The antibody Fv in this study covered a patch of β-strands and adjoining loops on a cyanovirin-N domain-containing protein from Mycosphaerellales. This surface was largely polar, with charged side chains and histidines surrounding a few hydrophobic residues.

Target sequence: MAGNFHGSSRNVYLDGRSTLVAECADVNGHHHRTAIDLNDCLTNTNGSLHWARGGNFAASARHIQLFDNGNGLEAELGDGRGGWKHNRINLNERISNDNGRLVML

Starting antibody: VH: EVQLQQSGAELVRPGASVKLSCTTSGFTGTLSFVHWVKQRPEQGLEWIGRLIVVSGTTKYDPKFQGKATITVDTSSNTAYLHLSSLTSEDTAVYYCDGEFIGDPLDYWGPGTSVTVSS VL: DIVMTQSPSSLTVTTGEKVTMTCKSSQSITDSKDGVNYLTWYQQKPGQSPKLLIYWASTRASGVPDRFTGSGSGTDFTLSISGVQAEDLAVYYCQNDYGGKYTFGAGTKLELK

The predicted pose of the binder on its target:
């Protein structure tokens, strides 16, 4: 429960397969357009989505999209055995707004 | 106070390609988003597309798919617009509009004139 | 894709008059979370690059005089200039800025008599 980027952000969308874009409020309440590449944040471990820096999750994912107004990311992940597993993750777990910039805690 | 500089005017023949540049001068900020905008003589603004620097992803207006390619060189803080298979319809001024990390304002370049004539 | 329709295409007025121009989007550009309207107005004076005038439909950019007022929501937006001055001679463009989509209207040209 450390990130909570969405509470101080708006106009949240996914650009391409892995780029999270939002307008995030700085400490003075002014909004900045900012982006973070979720490939630098998430990995696929045997069909399960996990937080990991440089994890490059999208390389073995399909049907990647945001849900819940951009609070969450969902995708089907390859399990390494020809199967695909549906995953959801709450981006607020680790994505934070650091004075108008998206960062991973 | 010039925040962005654009490459010089281009006079080219139909069927050629051109690569326009947009860079900072005397500005130490880091580009975060880059837009390119076309304006034909005596006409309005047309959004071409946008590049997100952190990931390199691009989005284009469908009218410019296959015509325009936006790239960036992060080491030189320079964005590029490549236009292919030029026709008279490509004669225009091309603006870059840059957003920078930590700066809530966007900055427009002065524009680059491209003239396609036989 | 979202189409932005501006009207009128041109206006001719005298200094001191009030001017109103409109911009209509083909789809709502209001965010459901916070009710913010992602409509931007640009001013382009002759021979110059466009300049940010109003964002989020009604917020004036820094340094923009109080005579410029933006309003509207959903699909229907208005730019008003109370007491037009000579320096307001320009083309005014609206732009959609919602969800990573960026489309301009055709512009409204403001001319002085």

Residues are numbered sequentially along each chain, not by an antibody numbering scheme. All structures and binding effects here were model predictions, and experiments might show otherwise.

At the start, heavy-chain CDR-H2 lay over target Asp15 and Thr19, heavy-chain Phe33 rested on target Val21, Arg33 and Thr34, and the light chain covered target Arg10 and Asn11. Each candidate was compared with the parent sequence, the best design up to that point.

## Candidate 1: light-chain 38 and 99

Light-chain Tyr38Asn was paired with light-chain Gly99Glu. The tyrosine had hydrogen-bonded to target Arg10 and lain against Asn11 and Glu23, while the glycine backbone had bonded to target Asn11.

The modelled interface improved, and both mutations were kept. Light-chain Asn38 made no stable contact, but light-chain Glu99 leaned on target Tyr13 and formed a backbone hydrogen bond with it. That new foothold may have outweighed the lost contacts, although neither mutation was tested alone.

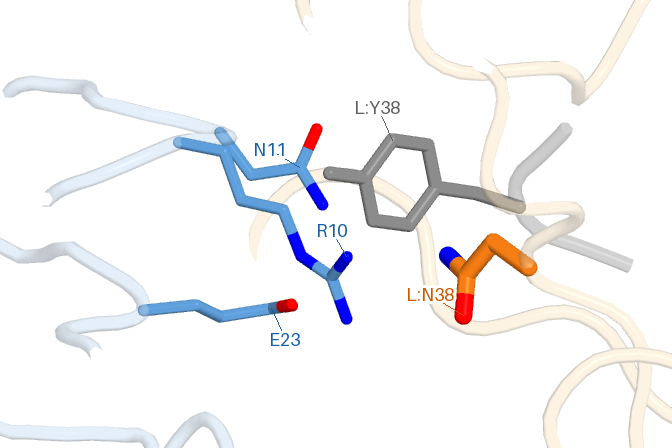
Light-chain Tyr38Asn is shown near target Arg10, Asn11 and Glu23, with the old side chain gray, the new one orange and the target's residues blue. These views use one predicted model apiece and draw its polar contacts as dashes; the text goes by what most predictions agree on, which may be fewer bonds.

## Candidate 2: light-chain 31

Light-chain Asp31Arg replaced a CDR-L1 residue that had only grazed target Arg10 and Asn11.

This mutation was predicted to be beneficial and entered the parent sequence. The arginine packed against target Asn11 and hydrogen-bonded to Asn69 and the Val12 backbone, while light-chain Lys33 gave up its bonds to target His6 and Ser9. Arginine is long and donates hydrogen bonds, so it probably reached acceptors that aspartate could not use.

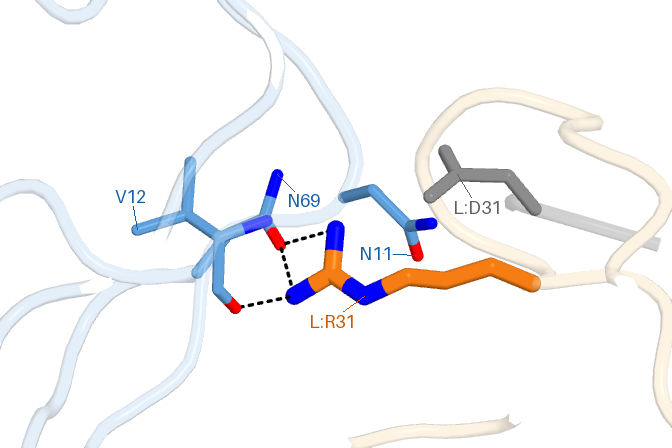
Light-chain Asp31Arg is shown with target Asn11, Val12 and Asn69, the old binder overlaid on the new pose.

## Candidate 3: heavy-chain 32 and light-chain 102

Heavy-chain Ser32Glu changed a residue with no consistent target contact, and light-chain Tyr102Phe removed a hydroxyl from a residue hydrogen-bonded to target Arg33.

The pair was predicted to be neutral and was not kept. The glutamate bonded to target Thr34 and the Ala35 backbone, whereas the phenylalanine only brushed target Arg33. Gain and loss may have cancelled, or both may have mattered little.

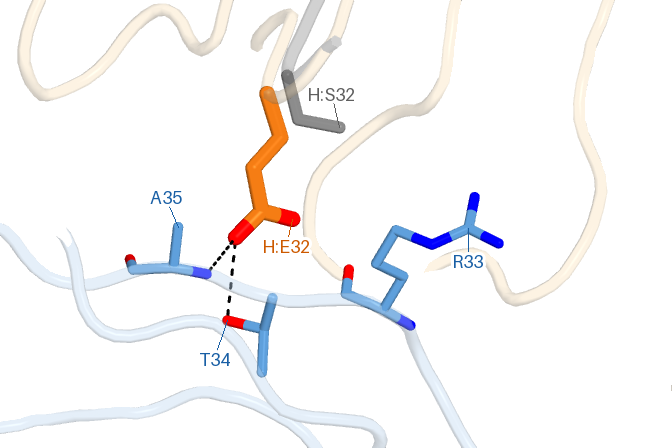
Heavy-chain Ser32Glu is shown beside target Arg33, Thr34 and Ala35.

## Candidate 4: heavy-chain 57

Heavy-chain Thr57Asn altered a CDR-H2 residue that had rested on target Asp15 and Thr19.

The candidate came out about level in the prediction, so the parent sequence stood. Asparagine hydrogen-bonded to both the side chain and the backbone of target Asp15. Polar groups must shed water to pair up, which may explain why trading packing for hydrogen bonds brought no net gain.

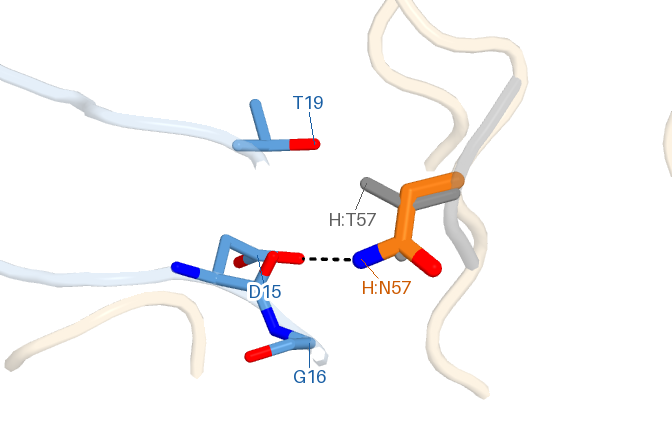
Heavy-chain Thr57Asn is shown with target Asp15, Gly16 and Thr19.

## Candidate 5: heavy-chain 52 and 104

Heavy-chain Ile52Val shortened a side chain packed against target Asp15 and Thr19. With it came heavy-chain Pro104Val, where the proline had lightly touched target His31 and His32.

The modelled interface deteriorated sharply, and the pose shifted. Heavy-chain Val52 barely reached the target and Val104 had no lasting contact. Despite new contacts elsewhere, heavy-chain Lys59 lost its salt bridge to target Asp15, and heavy-chain Phe33 left target Thr34. Looser packing or a less rigid CDR-H3 could have been responsible.

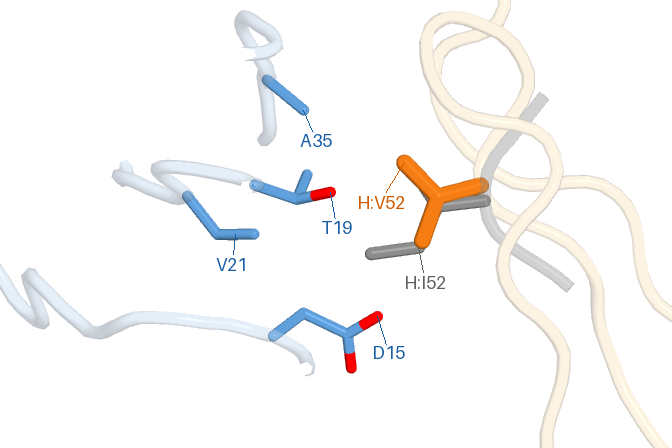
Heavy-chain Ile52Val is shown among target Asp15, Thr19, Val21 and Ala35.

## Candidate 6: heavy-chain 33, light-chain 34 and 100

Heavy-chain Phe33Tyr was combined with light-chain Asp34Leu and Gly100Pro. The phenylalanine had covered target Val21, Arg33 and Thr34. The aspartate had touched target Arg10 and bonded to the Asn11 backbone, and the glycine had skimmed target Tyr13.

This candidate fell far behind in the prediction. No reliable pose emerged, leaving no new contacts to interpret. A buried hydroxyl, a lost polar bond and a proline-constrained loop were all possible causes.

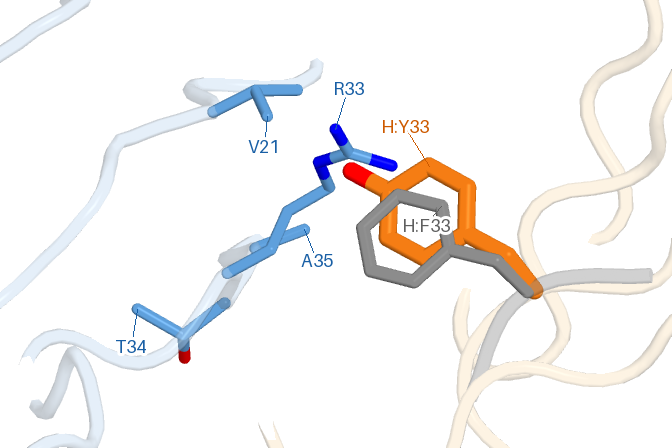
Heavy-chain Phe33Tyr is overlaid on the parent pose near target Val21, Arg33, Thr34 and Ala35.

## Candidate 7: heavy-chain 52 and 55, light-chain 99

Heavy-chain Ile52Val returned with heavy-chain Ser55Arg and light-chain Glu99Phe. The isoleucine had lain on target Asp15 and Thr19, the serine had bonded to target Thr19 and touched Asp37, and the glutamate had rested on target Tyr13.

The set was predicted to be strongly deleterious, and the antibody could not be placed with confidence. Arginine might seem suited to target Asp37, but it may have been too bulky for the serine's space. The other mutations could equally have contributed.

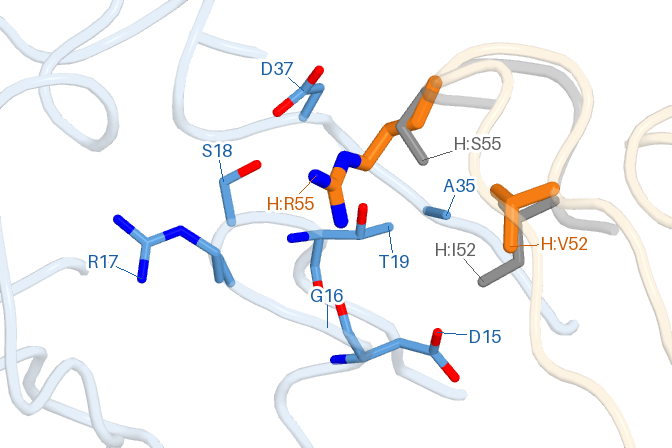
Heavy-chain Ser55Arg and Ile52Val are overlaid on the parent pose near target Asp15, Thr19, Ala35 and Asp37.

## Candidate 8: heavy-chain 57

Heavy-chain Thr57His put a ring in place of the threonine that lay against target Asp15 and Thr19.

The modelled interface was essentially unchanged in quality, and threonine stayed. Histidine hydrogen-bonded to target Asp15 and packed against Asp15 and Gly16. Together with the asparagine result, this suggested a position that tolerated polar side chains of different shapes.

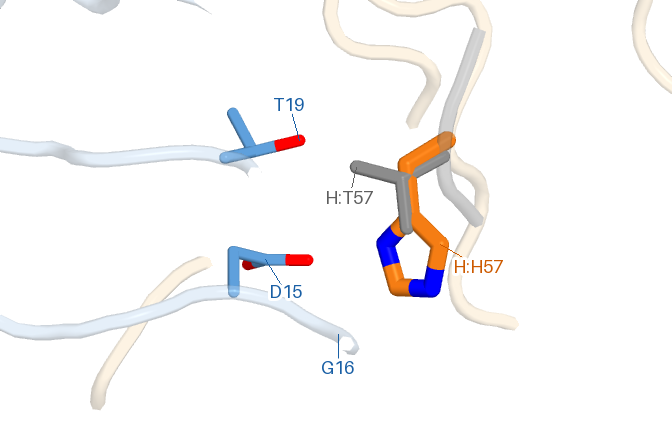
Heavy-chain Thr57His is shown with target Asp15, Gly16 and Thr19.

## Candidate 9: heavy-chain 52 and light-chain 102

Heavy-chain Ile52Thr made the residue covering target Asp15 and Thr19 smaller and polar. Light-chain Tyr102Ile replaced the tyrosine bonded to target Arg33.

The candidate came out behind in the prediction. The threonine hydrogen-bonded to target Asp15, but the new isoleucine found no regular partner. As in candidate 5, the salt bridge from heavy-chain Lys59 to target Asp15 disappeared, as did the contact of heavy-chain Phe33 with target Thr34. The repetition suggested that the bulk of heavy-chain Ile52 helped seat its neighbors.

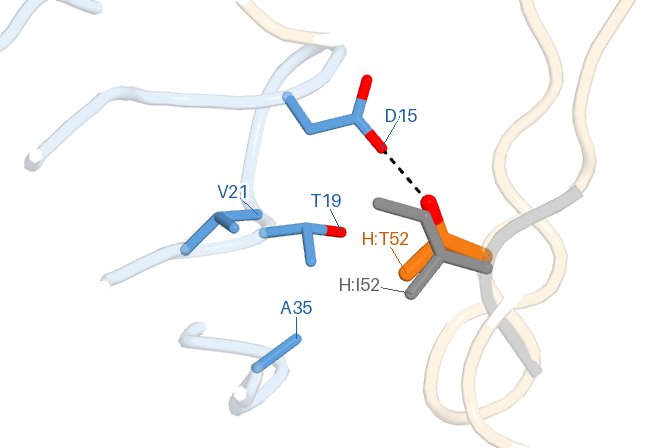
Heavy-chain Ile52Thr is shown among target Asp15, Thr19, Val21 and Ala35.

## Candidate 10: heavy-chain 57 and light-chain 31

Heavy-chain Thr57Asn, at the contact with target Asp15 and Thr19, was joined by light-chain Arg31Asp. The arginine had engaged target Asn11, Asn69 and the Val12 backbone.

Together they were predicted to be deleterious. The asparagine bonded to target Asp15 and Thr19, but the aspartate scarcely touched target Arg10 and Asn11. Since heavy-chain Thr57Asn alone had been neutral, losing the arginine was the likelier cause.

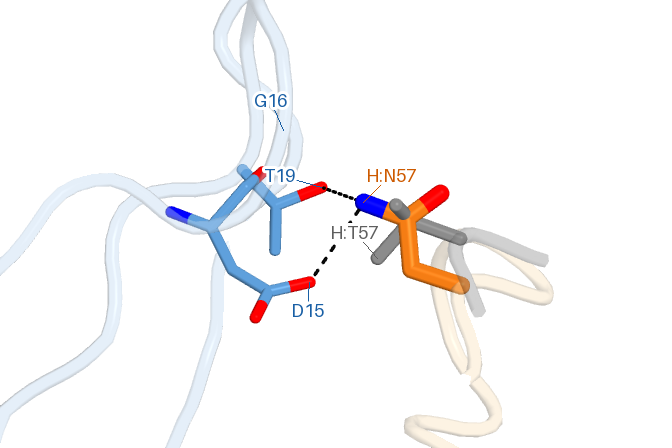
Heavy-chain Thr57Asn is shown next to target Asp15, Gly16 and Thr19.

## Candidate 11: heavy-chain 54 and 102, light-chain 31

Heavy-chain Val54Leu and Gly102Asn accompanied light-chain Arg31Thr. The valine had sat on target Ala35 and Ile36, the glycine had grazed target His32, and the arginine had reached target Asn11, Val12 and Asn69.

The modelled interface deteriorated markedly. Leucine, although larger, hardly met the valine's former partners, and the asparagine only skimmed target His32 and Asn99. The threonine bonded to target Asn11 alone. Heavy-chain Ile52 also lost its packing on target Thr19, so both chains may have fitted less well.

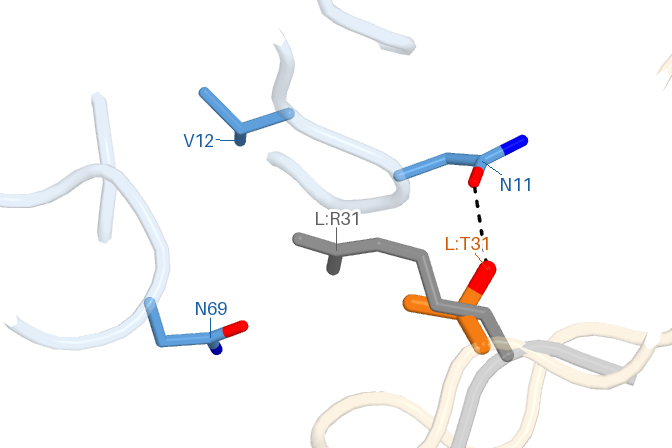
Light-chain Arg31Thr is shown with target Asn11, Val12 and Asn69.

## Candidate 12: heavy-chain 33 and 55, light-chain 102

Heavy-chain Phe33Leu and Ser55Gln were tried with light-chain Tyr102Asn. The phenylalanine had spanned target Val21, Arg33 and Thr34, the serine had contacted target Thr19 and Asp37, and the tyrosine had bonded to target Arg33.

The prediction put this candidate far behind, with no trustworthy binding pose. Removing both rings beside target Arg33 may have cost packing, and glutamine may have crowded target Thr19, but these effects could not be separated.

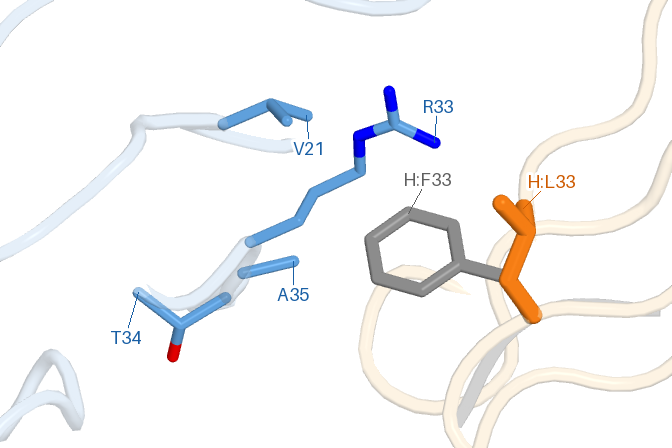
Heavy-chain Phe33Leu is overlaid on the parent pose near target Val21, Arg33, Thr34 and Ala35.

## Candidate 13: heavy-chain 28 and 57, light-chain 102

Heavy-chain Thr28Ser, at a position without stable target contact, was combined with heavy-chain Thr57Asn and light-chain Tyr102Phe. Heavy-chain Thr57 had rested on target Asp15 and Thr19, and the tyrosine had bonded to target Arg33.

The combination came out ahead in the prediction and became the parent sequence. The asparagine hydrogen-bonded to target Asp15 and Thr19, and heavy-chain Pro104 settled against target His30 and His32. The serine stayed clear of the target, and the phenylalanine just brushed target Arg33. The contacts did not fully explain the gain, since the asparagine and phenylalanine had each appeared in neutral candidates.

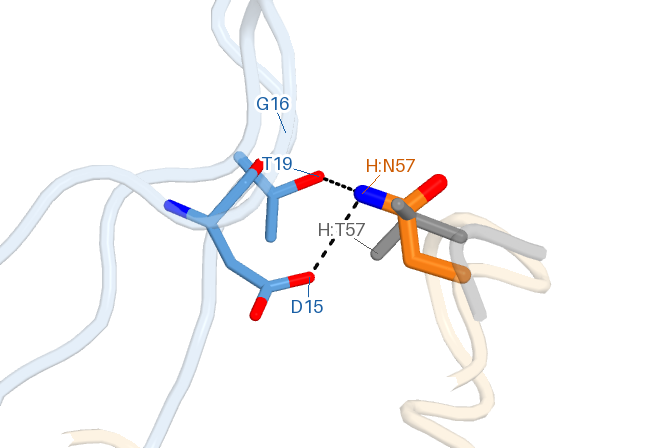
Heavy-chain Thr57Asn is shown alongside target Asp15, Gly16 and Thr19.

## Candidate 14: heavy-chain 50, light-chain 31 and 38

Heavy-chain Arg50Gly removed a salt bridge to target Asp15. It came with light-chain Arg31Leu and Asn38Pro, whose original residues now contacted target Asn11 and, for the arginine, the Val12 backbone.

The modelled interface deteriorated severely, and no dependable pose was found. None of the new side chains could donate a hydrogen bond, so polar anchors were probably lost on both chains at once.

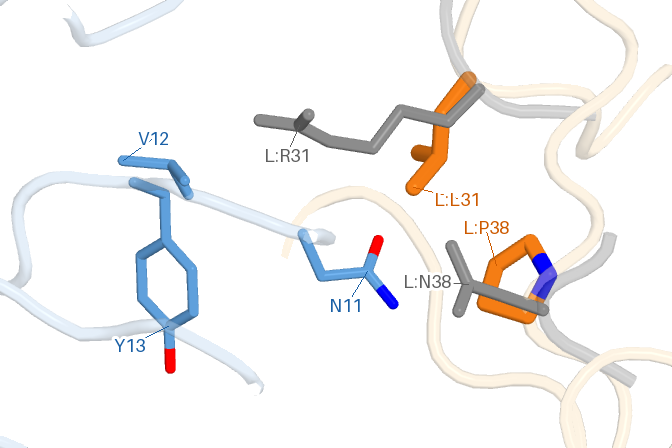
Light-chain Arg31Leu and Asn38Pro are overlaid on the parent pose near target Asn11, Val12 and Tyr13.

## Candidate 15: light-chain 31

Light-chain Arg31Asp was made alone, replacing the residue that lay on target Asn11 and bonded to the Val12 backbone.

The reversion was predicted to be deleterious. Aspartate made only marginal contact with target Asn11. This mirrored candidate 2 in a different background and supported the idea that arginine's reach and hydrogen-bond donors mattered.

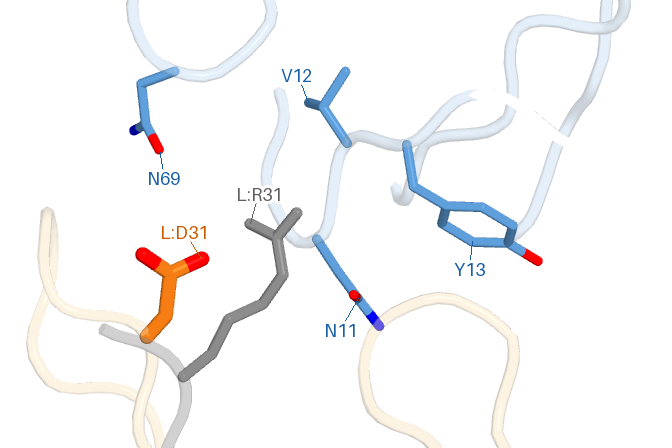
Light-chain Arg31Asp is shown with target Asn11, Val12, Tyr13 and Asn69.

## Candidate 16: heavy-chain 32 and 50, light-chain 102

Heavy-chain Ser32Arg and light-chain Phe102Val changed residues that lightly touched target Arg33, while heavy-chain Arg50Leu replaced a salt-bridge partner of target Asp15.

These mutations were predicted to be highly deleterious, and the pose was too uncertain to read. Losing the salt bridge, as in candidate 14, was one plausible cause, and adding positive charge near target Arg33 was another.

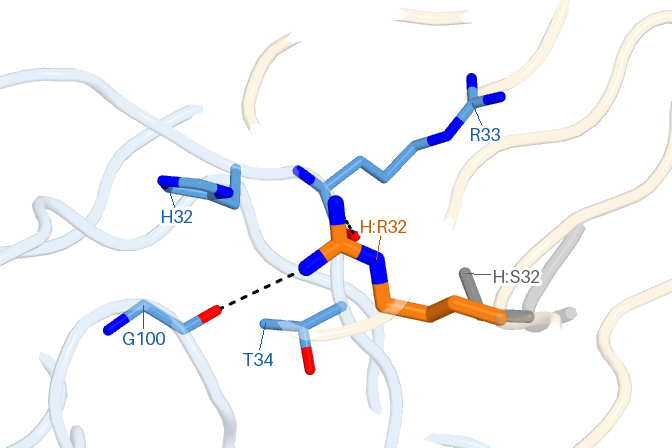
Heavy-chain Ser32Arg is shown near target His32, Arg33, Thr34 and Gly100.

## What the predictions favored

Candidate 13 was the best design, with a confidently modelled interface and a large predicted advantage over the start. It carried heavy-chain Thr28Ser and Thr57Asn, and light-chain Asp31Arg, Tyr38Asn, Gly99Glu and Tyr102Phe.

Final antibody: VH: EVQLQQSGAELVRPGASVKLSCTTSGFSGTLSFVHWVKQRPEQGLEWIGRLIVVSGNTKYDPKFQGKATITVDTSSNTAYLHLSSLTSEDTAVYYCDGEFIGDPLDYWGPGTSVTVSS VL: DIVMTQSPSSLTVTTGEKVTMTCKSSQSITRSKDGVNNLTWYQQKPGQSPKLLIYWASTRASGVPDRFTGSGSGTDFTLSISGVQAEDLAVYYCQNDYEGKFTFGAGTKLELK

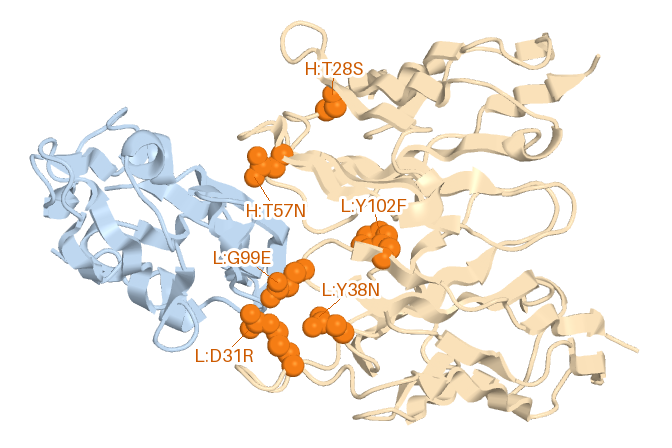
The final complex is shown with the target pale blue, the binder pale orange and the side chains that differ from the start as orange spheres.

The clearest predicted preference was for a long hydrogen-bond donor, arginine, at light-chain 31, facing target Asn11 and the Val12 backbone. Light-chain Asn38 and Glu99, favored as a pair, extended that contact along target Asn11 and Tyr13.

Around target Asp15 and Thr19, the predictions favored positive charges at heavy-chain 50 and 59, isoleucine's bulk at 52, a small serine at 55 and a polar residue at 57. Heavy-chain Phe33 and Val54 supplied hydrophobic packing on target Val21 and Ala35, respectively. Target Arg33 paired with the acidic heavy-chain Glu99 and light-chain Asp97, neither of which was varied, and either tyrosine or phenylalanine was tolerated nearby at light-chain 102.

The predictions argued against aspartate at light-chain 31. More tentatively, because these mutations came only in combinations, they disfavored shrinking heavy-chain Ile52, enlarging heavy-chain Ser55, replacing heavy-chain Phe33 or Arg50, and removing the ring at light-chain 102.